The target was a C1q domain-containing protein from Euechinoidea.

Target sequence: MGQGPYAVVPETAMREEPEPEPEDARKVHFSVVFSALLEGGDEAQRIPFERALSESSESTYDTVANEFRCTIPGSYFFTFTIHPQEDKGASVSLMKNGVGQVMLSAARKKRVSNSVCSQSAILDLVEEDKVWLQLASGSEYGIRSHPGVPMVTFTGIMVN

Starting minibinder: RKEEKREFFQRLFEEFKAEMEKQRKEFEKYAGKNEKGKEKVEAFEESQKKMLDAFKEAMDAMMQ

Structure prediction before any mutation:
Amino acid sequence: MGQGPYAVVPETAMREEPEPEPEDARKVHFSVVFSALLEGGDEAQRIPFERALSESSESTYDTVANEFRCTIPGSYFFTFTIHPQEDKGASVSLMKNGVGQVMLSAARKKRVSNSVCSQSAILDLVEEDKVWLQLASGSEYGIRSHPGVPMVTFTGIMVN
Amino acid sequence: RKEEKREFFQRLFEEFKAEMEKQRKEFEKYAGKNEKGKEKVEAFEESQKKMLDAFKEAMDAMMQ
């Protein structure tokens, strides 16, 4: 019956560690990446971020629906980076419930410089609000990472 | 050539880092100036570090 004395010793009561720190100061957060190519088409398209590099213990970003679903009301900081496809521009909107909130517009560059660019916004969200990034329709648009090199990113974090 | 490819991705990495720094500075405006705000900025930086590490790991893998 060799349960260690540790299991019966009030080590549990003597732990100097209080309730584990809140998971982290961000409370709700995600950072997702898109490592491929998305070309503009006939319709606006959600950017299909394929994996989370970081997220809170509550699942918050849906990589199947390609959206963040708010479960805890509050103010959220969103920020994203975009890398235009060669010889293309990029028009990417931060959407809330189908309504554009802010847009990143990167014009096509003649000198081919692969410029990474970013945009940010604070959104006040209520339960069940949906937030996503959307590439505008049009063959003049395209965004890309090089294979395996995540240059297109999307981060959301609760600020209060 | 491998040297040109490395220089290309190194430049993109530096641009990506610069955008991360801009995002962090923007976030700081909203995080608050007290101890709780500093903790939020540190946590945000942890998220950014994971993105930078992922970029660098992929870049290194492509060069080898």

Every structure and change in binding described here was computed, and none was observed in an experiment.

## Mutant 1: E26A

Introducing E26A into the binder decreased its predicted affinity for the target. In the binder's first helix, E26 lay against target F77. Alanine still reached that ring, but a glutamate has methylene groups beneath its charge and can probably cover more of it. A backbone hydrogen bond from binder A43 to target R26 also disappeared. We kept the starting design.

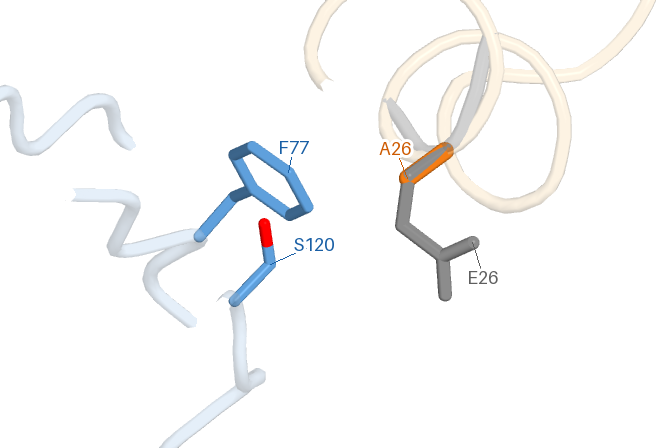
E26A beside target F77 and S120, with the old side chain in gray, the new one in orange and the target's residues in blue. These views use one predicted model apiece and draw its polar contacts as dashes; some don't hold up in repeat predictions, and the text doesn't count them.

## Mutant 2: K40L

K40L was predicted to be binding-neutral. K40, in the binder's second helix, touched target A25 and hydrogen-bonded to the backbone of target V159. Leucine gave up both and rested against V159 instead, so a nonpolar contact may have made up for a polar one. The running best stayed as it was.

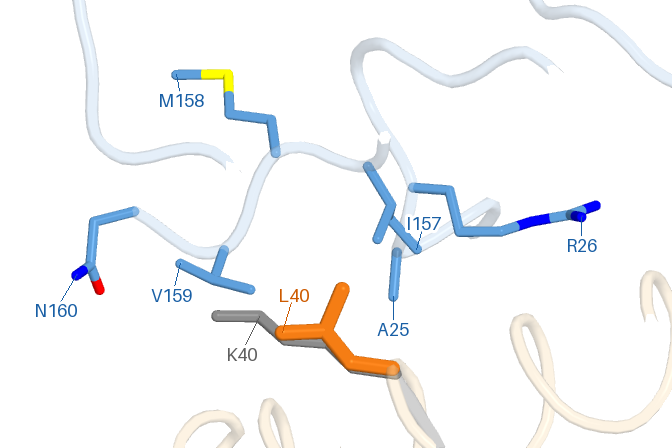
K40L with target A25, R26 and I157 through N160.

## Mutant 3: R11K

In terms of computed binding, R11K was neither a gain nor a loss relative to the running best. The arginine, in the first helix, only grazed target S113, and lysine made no lasting contact. With the charge conserved, there was apparently little to lose, and we stayed with arginine.

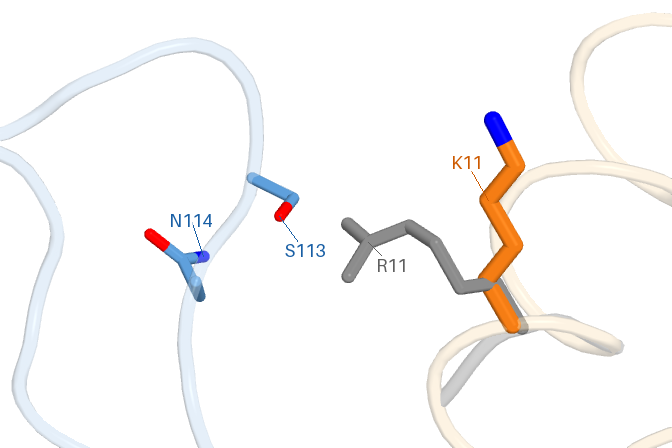
R11K near target S113 and N114.

## Mutant 4: Q23V

The way I read the prediction, Q23V was a large loss for binding. From the first helix, Q23 reached the target's strands, lying against T79 and S118 and hydrogen-bonding to T79 and the backbone of F80. Valine touched target F77 and T79, but its short, nonpolar side chain could make no hydrogen bonds. I infer that it left polar target groups covered without a partner, and its poor fit to a helix may have added to the cost. Glutamine stayed.

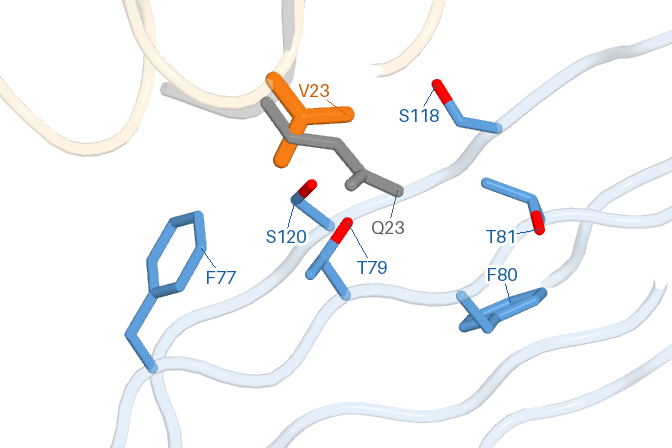
Q23V among target F77, T79, F80, T81, S118 and S120.

## Mutant 5: A58G

Binding-wise, the A58G variant was predicted to be improved. A58, late in the second helix, pressed against V149 in a target loop, whereas glycine merely brushed G148 and V149. Meanwhile, binder F9 gained a contact with V149. Glycine usually costs a helix some stability, so why would it help? Perhaps removing the methyl group let the loop settle closer to the binder. This mutant became the running best, and we carried G58 forward.

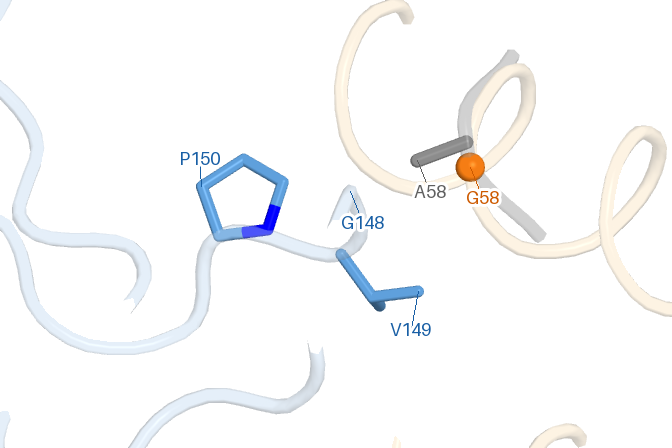
A58G beside target G148, V149 and P150.

## Mutant 6: Y30V

Introducing Y30V into the running best left its predicted affinity essentially unchanged. Y30, in the first helix, lay against target F77 and I122, and valine retained only I122. The aromatic contact seemed dispensable, possibly because binder E26, F27 and F44 also covered F77. With nothing gained, we kept tyrosine.

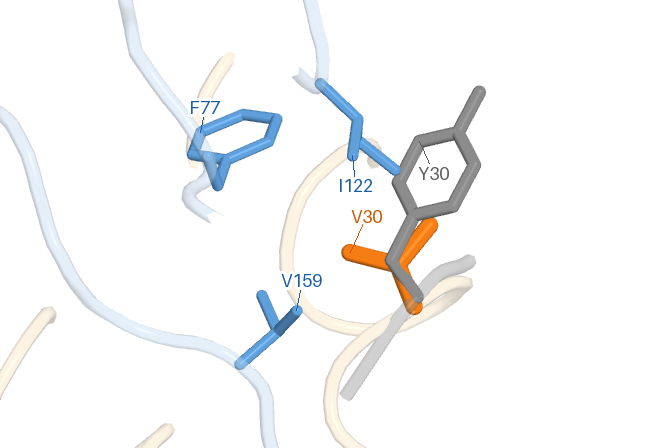
Y30V with target F77, I122 and V159.

## Mutant 7: K40R

K40R was computed to be binding-neutral. Arginine preserved the positive charge, but the binder's hydrogen bond to the backbone of target V159 gave way to simple contact with that residue. As with leucine, losing that bond appeared to cost little, and the mutation was not retained.

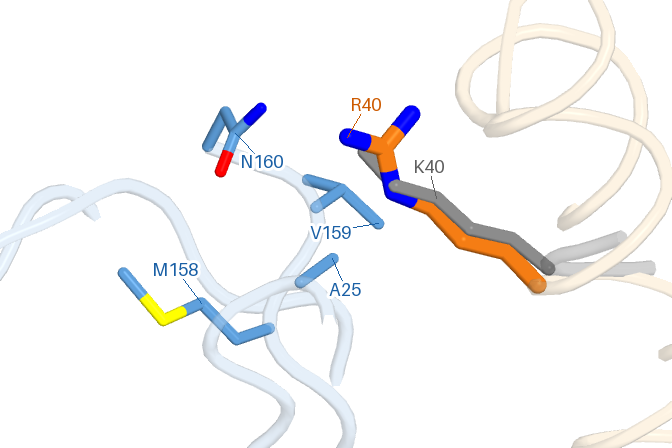
K40R near target A25, M158, V159 and N160.

## Mutant 8: F55W

In terms of predicted binding, F55W was a step backward from the running best. F55, in the second helix, sat against target V149 and M151. Tryptophan kept both, added target P150 and hydrogen-bonded to its backbone. That sounds attractive, but look at the neighbors: binder F16 lost its contact with target M151, while binder F9 picked one up. The larger ring may have disturbed a well-fitted hydrophobic cluster. We kept phenylalanine.

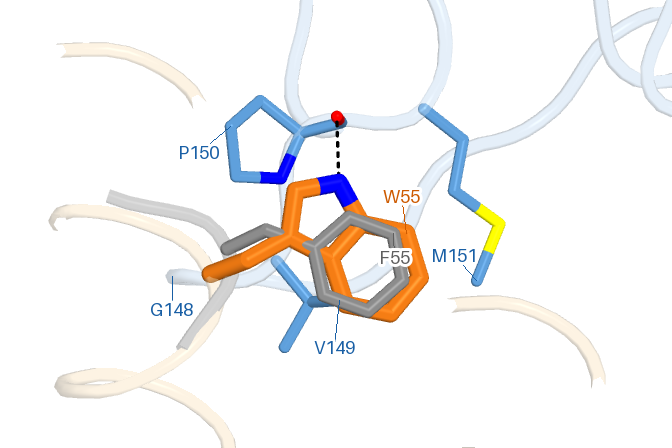
F55W against target G148, V149, P150 and M151.

## Mutant 9: K36E

As I see the calculation, K36E was a non-event for binding. Neither residue at this position in the second helix stayed in touch with the target, which probably explains why even a charge reversal was tolerated. Binder F44 lost contact with target I157 without evident cost, and the running best stood.

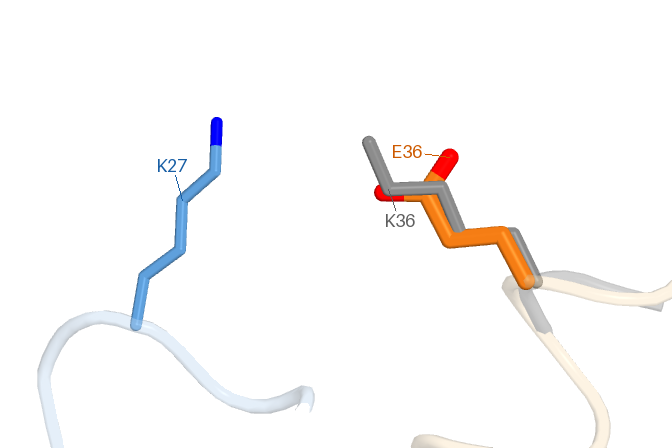
K36E with target K27.

## Mutant 10: E19H

Binding-wise, the E19H variant was modelled as about unchanged. E19, in the first helix, ran along target V116, C117 and S118, hydrogen-bonding to both the side chain and the backbone of S118. Histidine covered the same stretch and kept the side-chain bond, but its backbone partner was V116. Another polar residue could apparently do the job, though no better, so E19 remained.

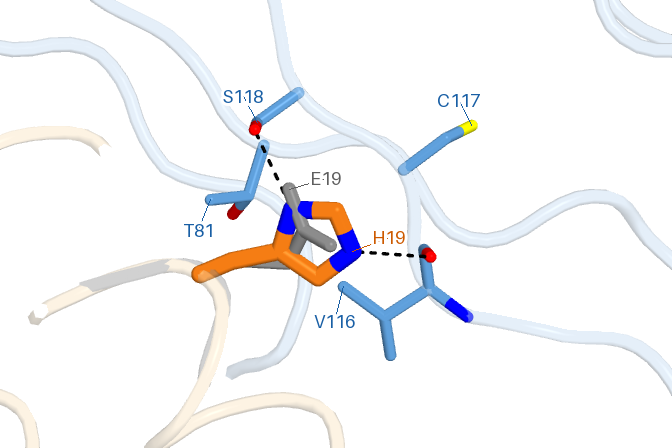
E19H alongside target T81, V116, C117 and S118.

## Mutant 11: G58K

Introducing G58K into the binder sharply decreased its predicted affinity. Where glycine had scarcely met target G148 and V149, lysine lay firmly against them. We had now seen glycine fare better than alanine, and lysine far worse than glycine. That suggests a tight spot, where a long side chain crowds the loop and brings a charge to a largely nonpolar surface. G58 stayed.

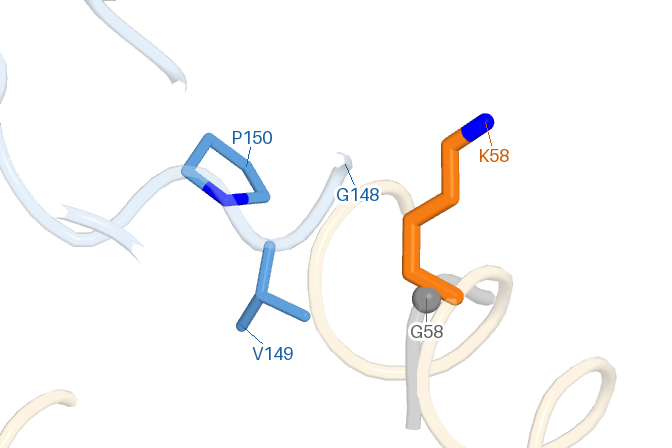
G58K at target G148, V149 and P150.

## Mutant 12: E19Q

E19Q was expected to be binding-neutral. Glutamine reproduced the glutamate's contacts with target V116, C117 and S118, hydrogen bonds included, and binder K22 gained a bond to the backbone of target S118. Together with the histidine result, this suggested that reach and hydrogen bonding mattered more here than negative charge. We did not adopt it.

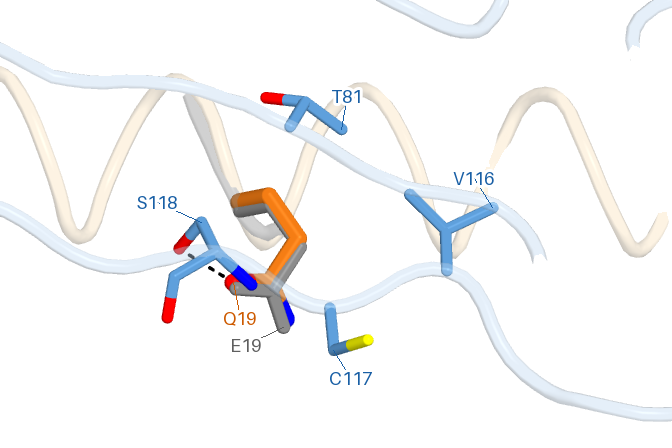
E19Q alongside target T81, V116, C117 and S118.

## Mutant 13: K40L with G58 in place

In terms of modelled binding, K40L again neither helped nor hurt relative to the running best. The hydrogen bond to target V159 was lost as before, but this time leucine leaned against target R26. Different contacts with similar outcomes pointed to a forgiving position among the target's loops. Lysine remained.

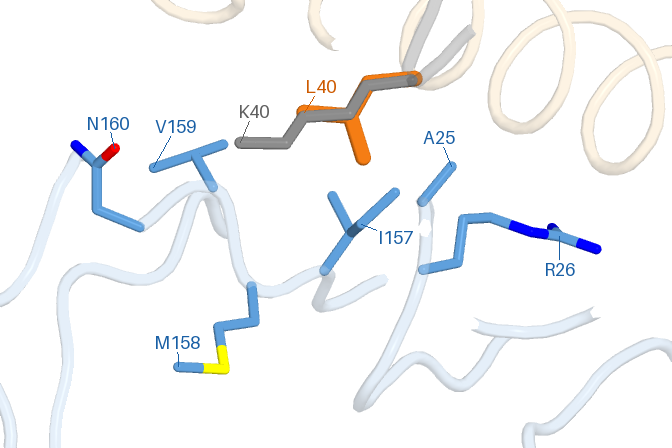
K40L with target A25, R26 and I157 through N160.

## Mutant 14: A54S

To my eye, the prediction made A54S a loss for binding. Binder A54, in the second helix, rested against target P150. Serine lost that contact and only skimmed target L53 and G148. A methyl group suits the nonpolar ring of a proline, whereas a hydroxyl wants a hydrogen-bond partner and apparently found none on the target. We kept alanine.

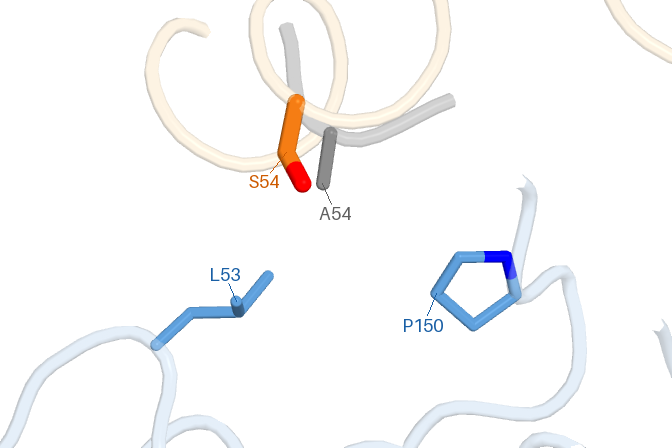
A54S near target L53 and P150.

## Mutant 15: F55L

Binding-wise, the F55L variant was computed to be impaired. Leucine touched target V149 and P150 but no longer reached M151. Binder M59 gained a contact with target V149, while binder F9 lost its own. Since both a larger and a smaller hydrophobic residue had fared worse, phenylalanine seemed to have the shape this loop preferred, and it stayed.

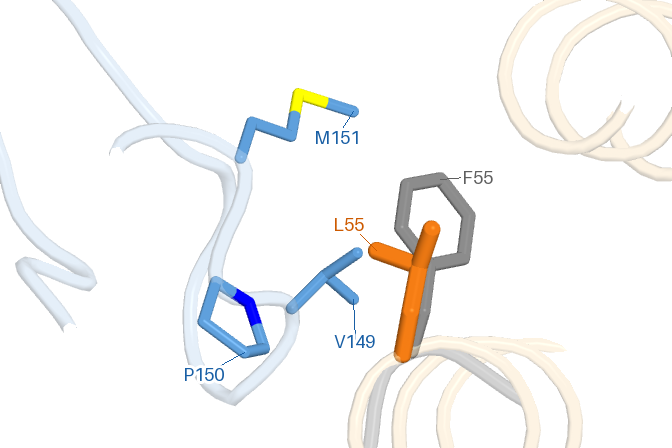
F55L against target V149, P150 and M151.

## Mutant 16: A43L

Introducing A43L into the binder increased its predicted affinity for the target. A43, in the second helix, touched R26 in a target loop. Leucine instead reached H29 and I157 on the target's strands, probably filling hydrophobic space that alanine had left open. Nearby, binder F44 gained contact with target T155, and binder K40 moved its hydrogen bond from the backbone of target V159 to that of M158. This mutant became the running best.

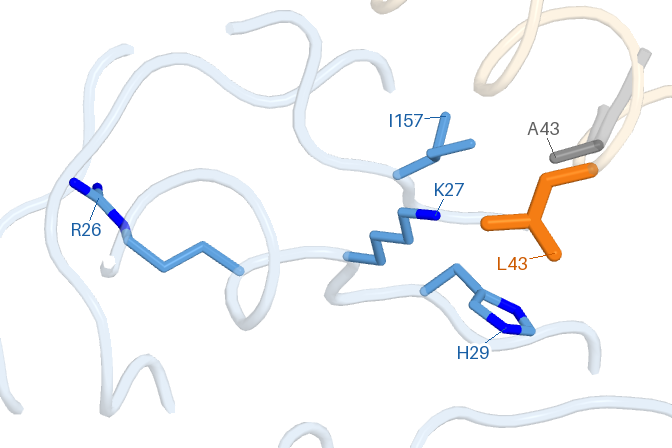
A43L with target R26, K27, H29 and I157.

## What the target wanted

The best design overall combined A58G and A43L. Its predicted binding was far better than that of the starting design, and its interface was modelled with confidence.

Final sequence: RKEEKREFFQRLFEEFKAEMEKQRKEFEKYAGKNEKGKEKVELFEESQKKMLDAFKEGMDAMMQ

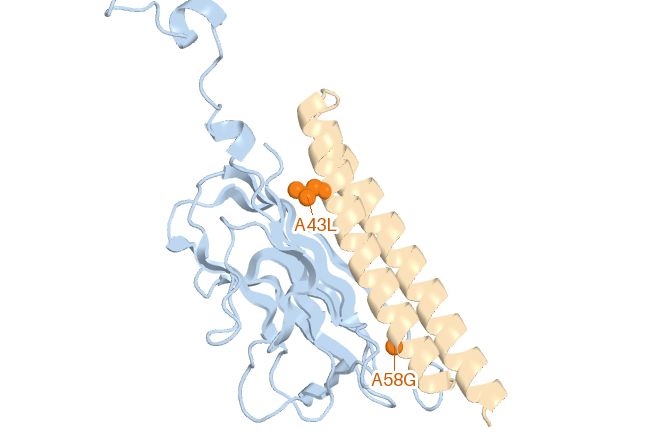
The whole final complex, with the target in pale blue, the binder in pale orange and the side chains that differ from the start as orange spheres.

So what did the predictions favor? Across the target's strands, they favored hydrophobic coverage, with leucine at binder position 43 reaching target H29 and I157. Binder F27 and F44 covered target F77 and I157, and binder F16 and M51 met target T153, although we never varied those positions. Beside that patch they favored polar side chains with reach: glutamine at 23 to hydrogen-bond with target T79, and glutamate over alanine at 26. At 19, glutamate, glutamine and histidine all served along target V116 to S118.

At the target loop from G148 to M151, they favored a close fit, with alanine at binder position 54, phenylalanine at 55 and glycine at 58. Binder positions 11, 30, 36 and 40 tolerated the replacements tried. The predictions argued against trading the hydrogen bonds at 23 for a short nonpolar side chain, placing a hydroxyl at 54, resizing the side chain at 55, or putting a long, charged residue at 58.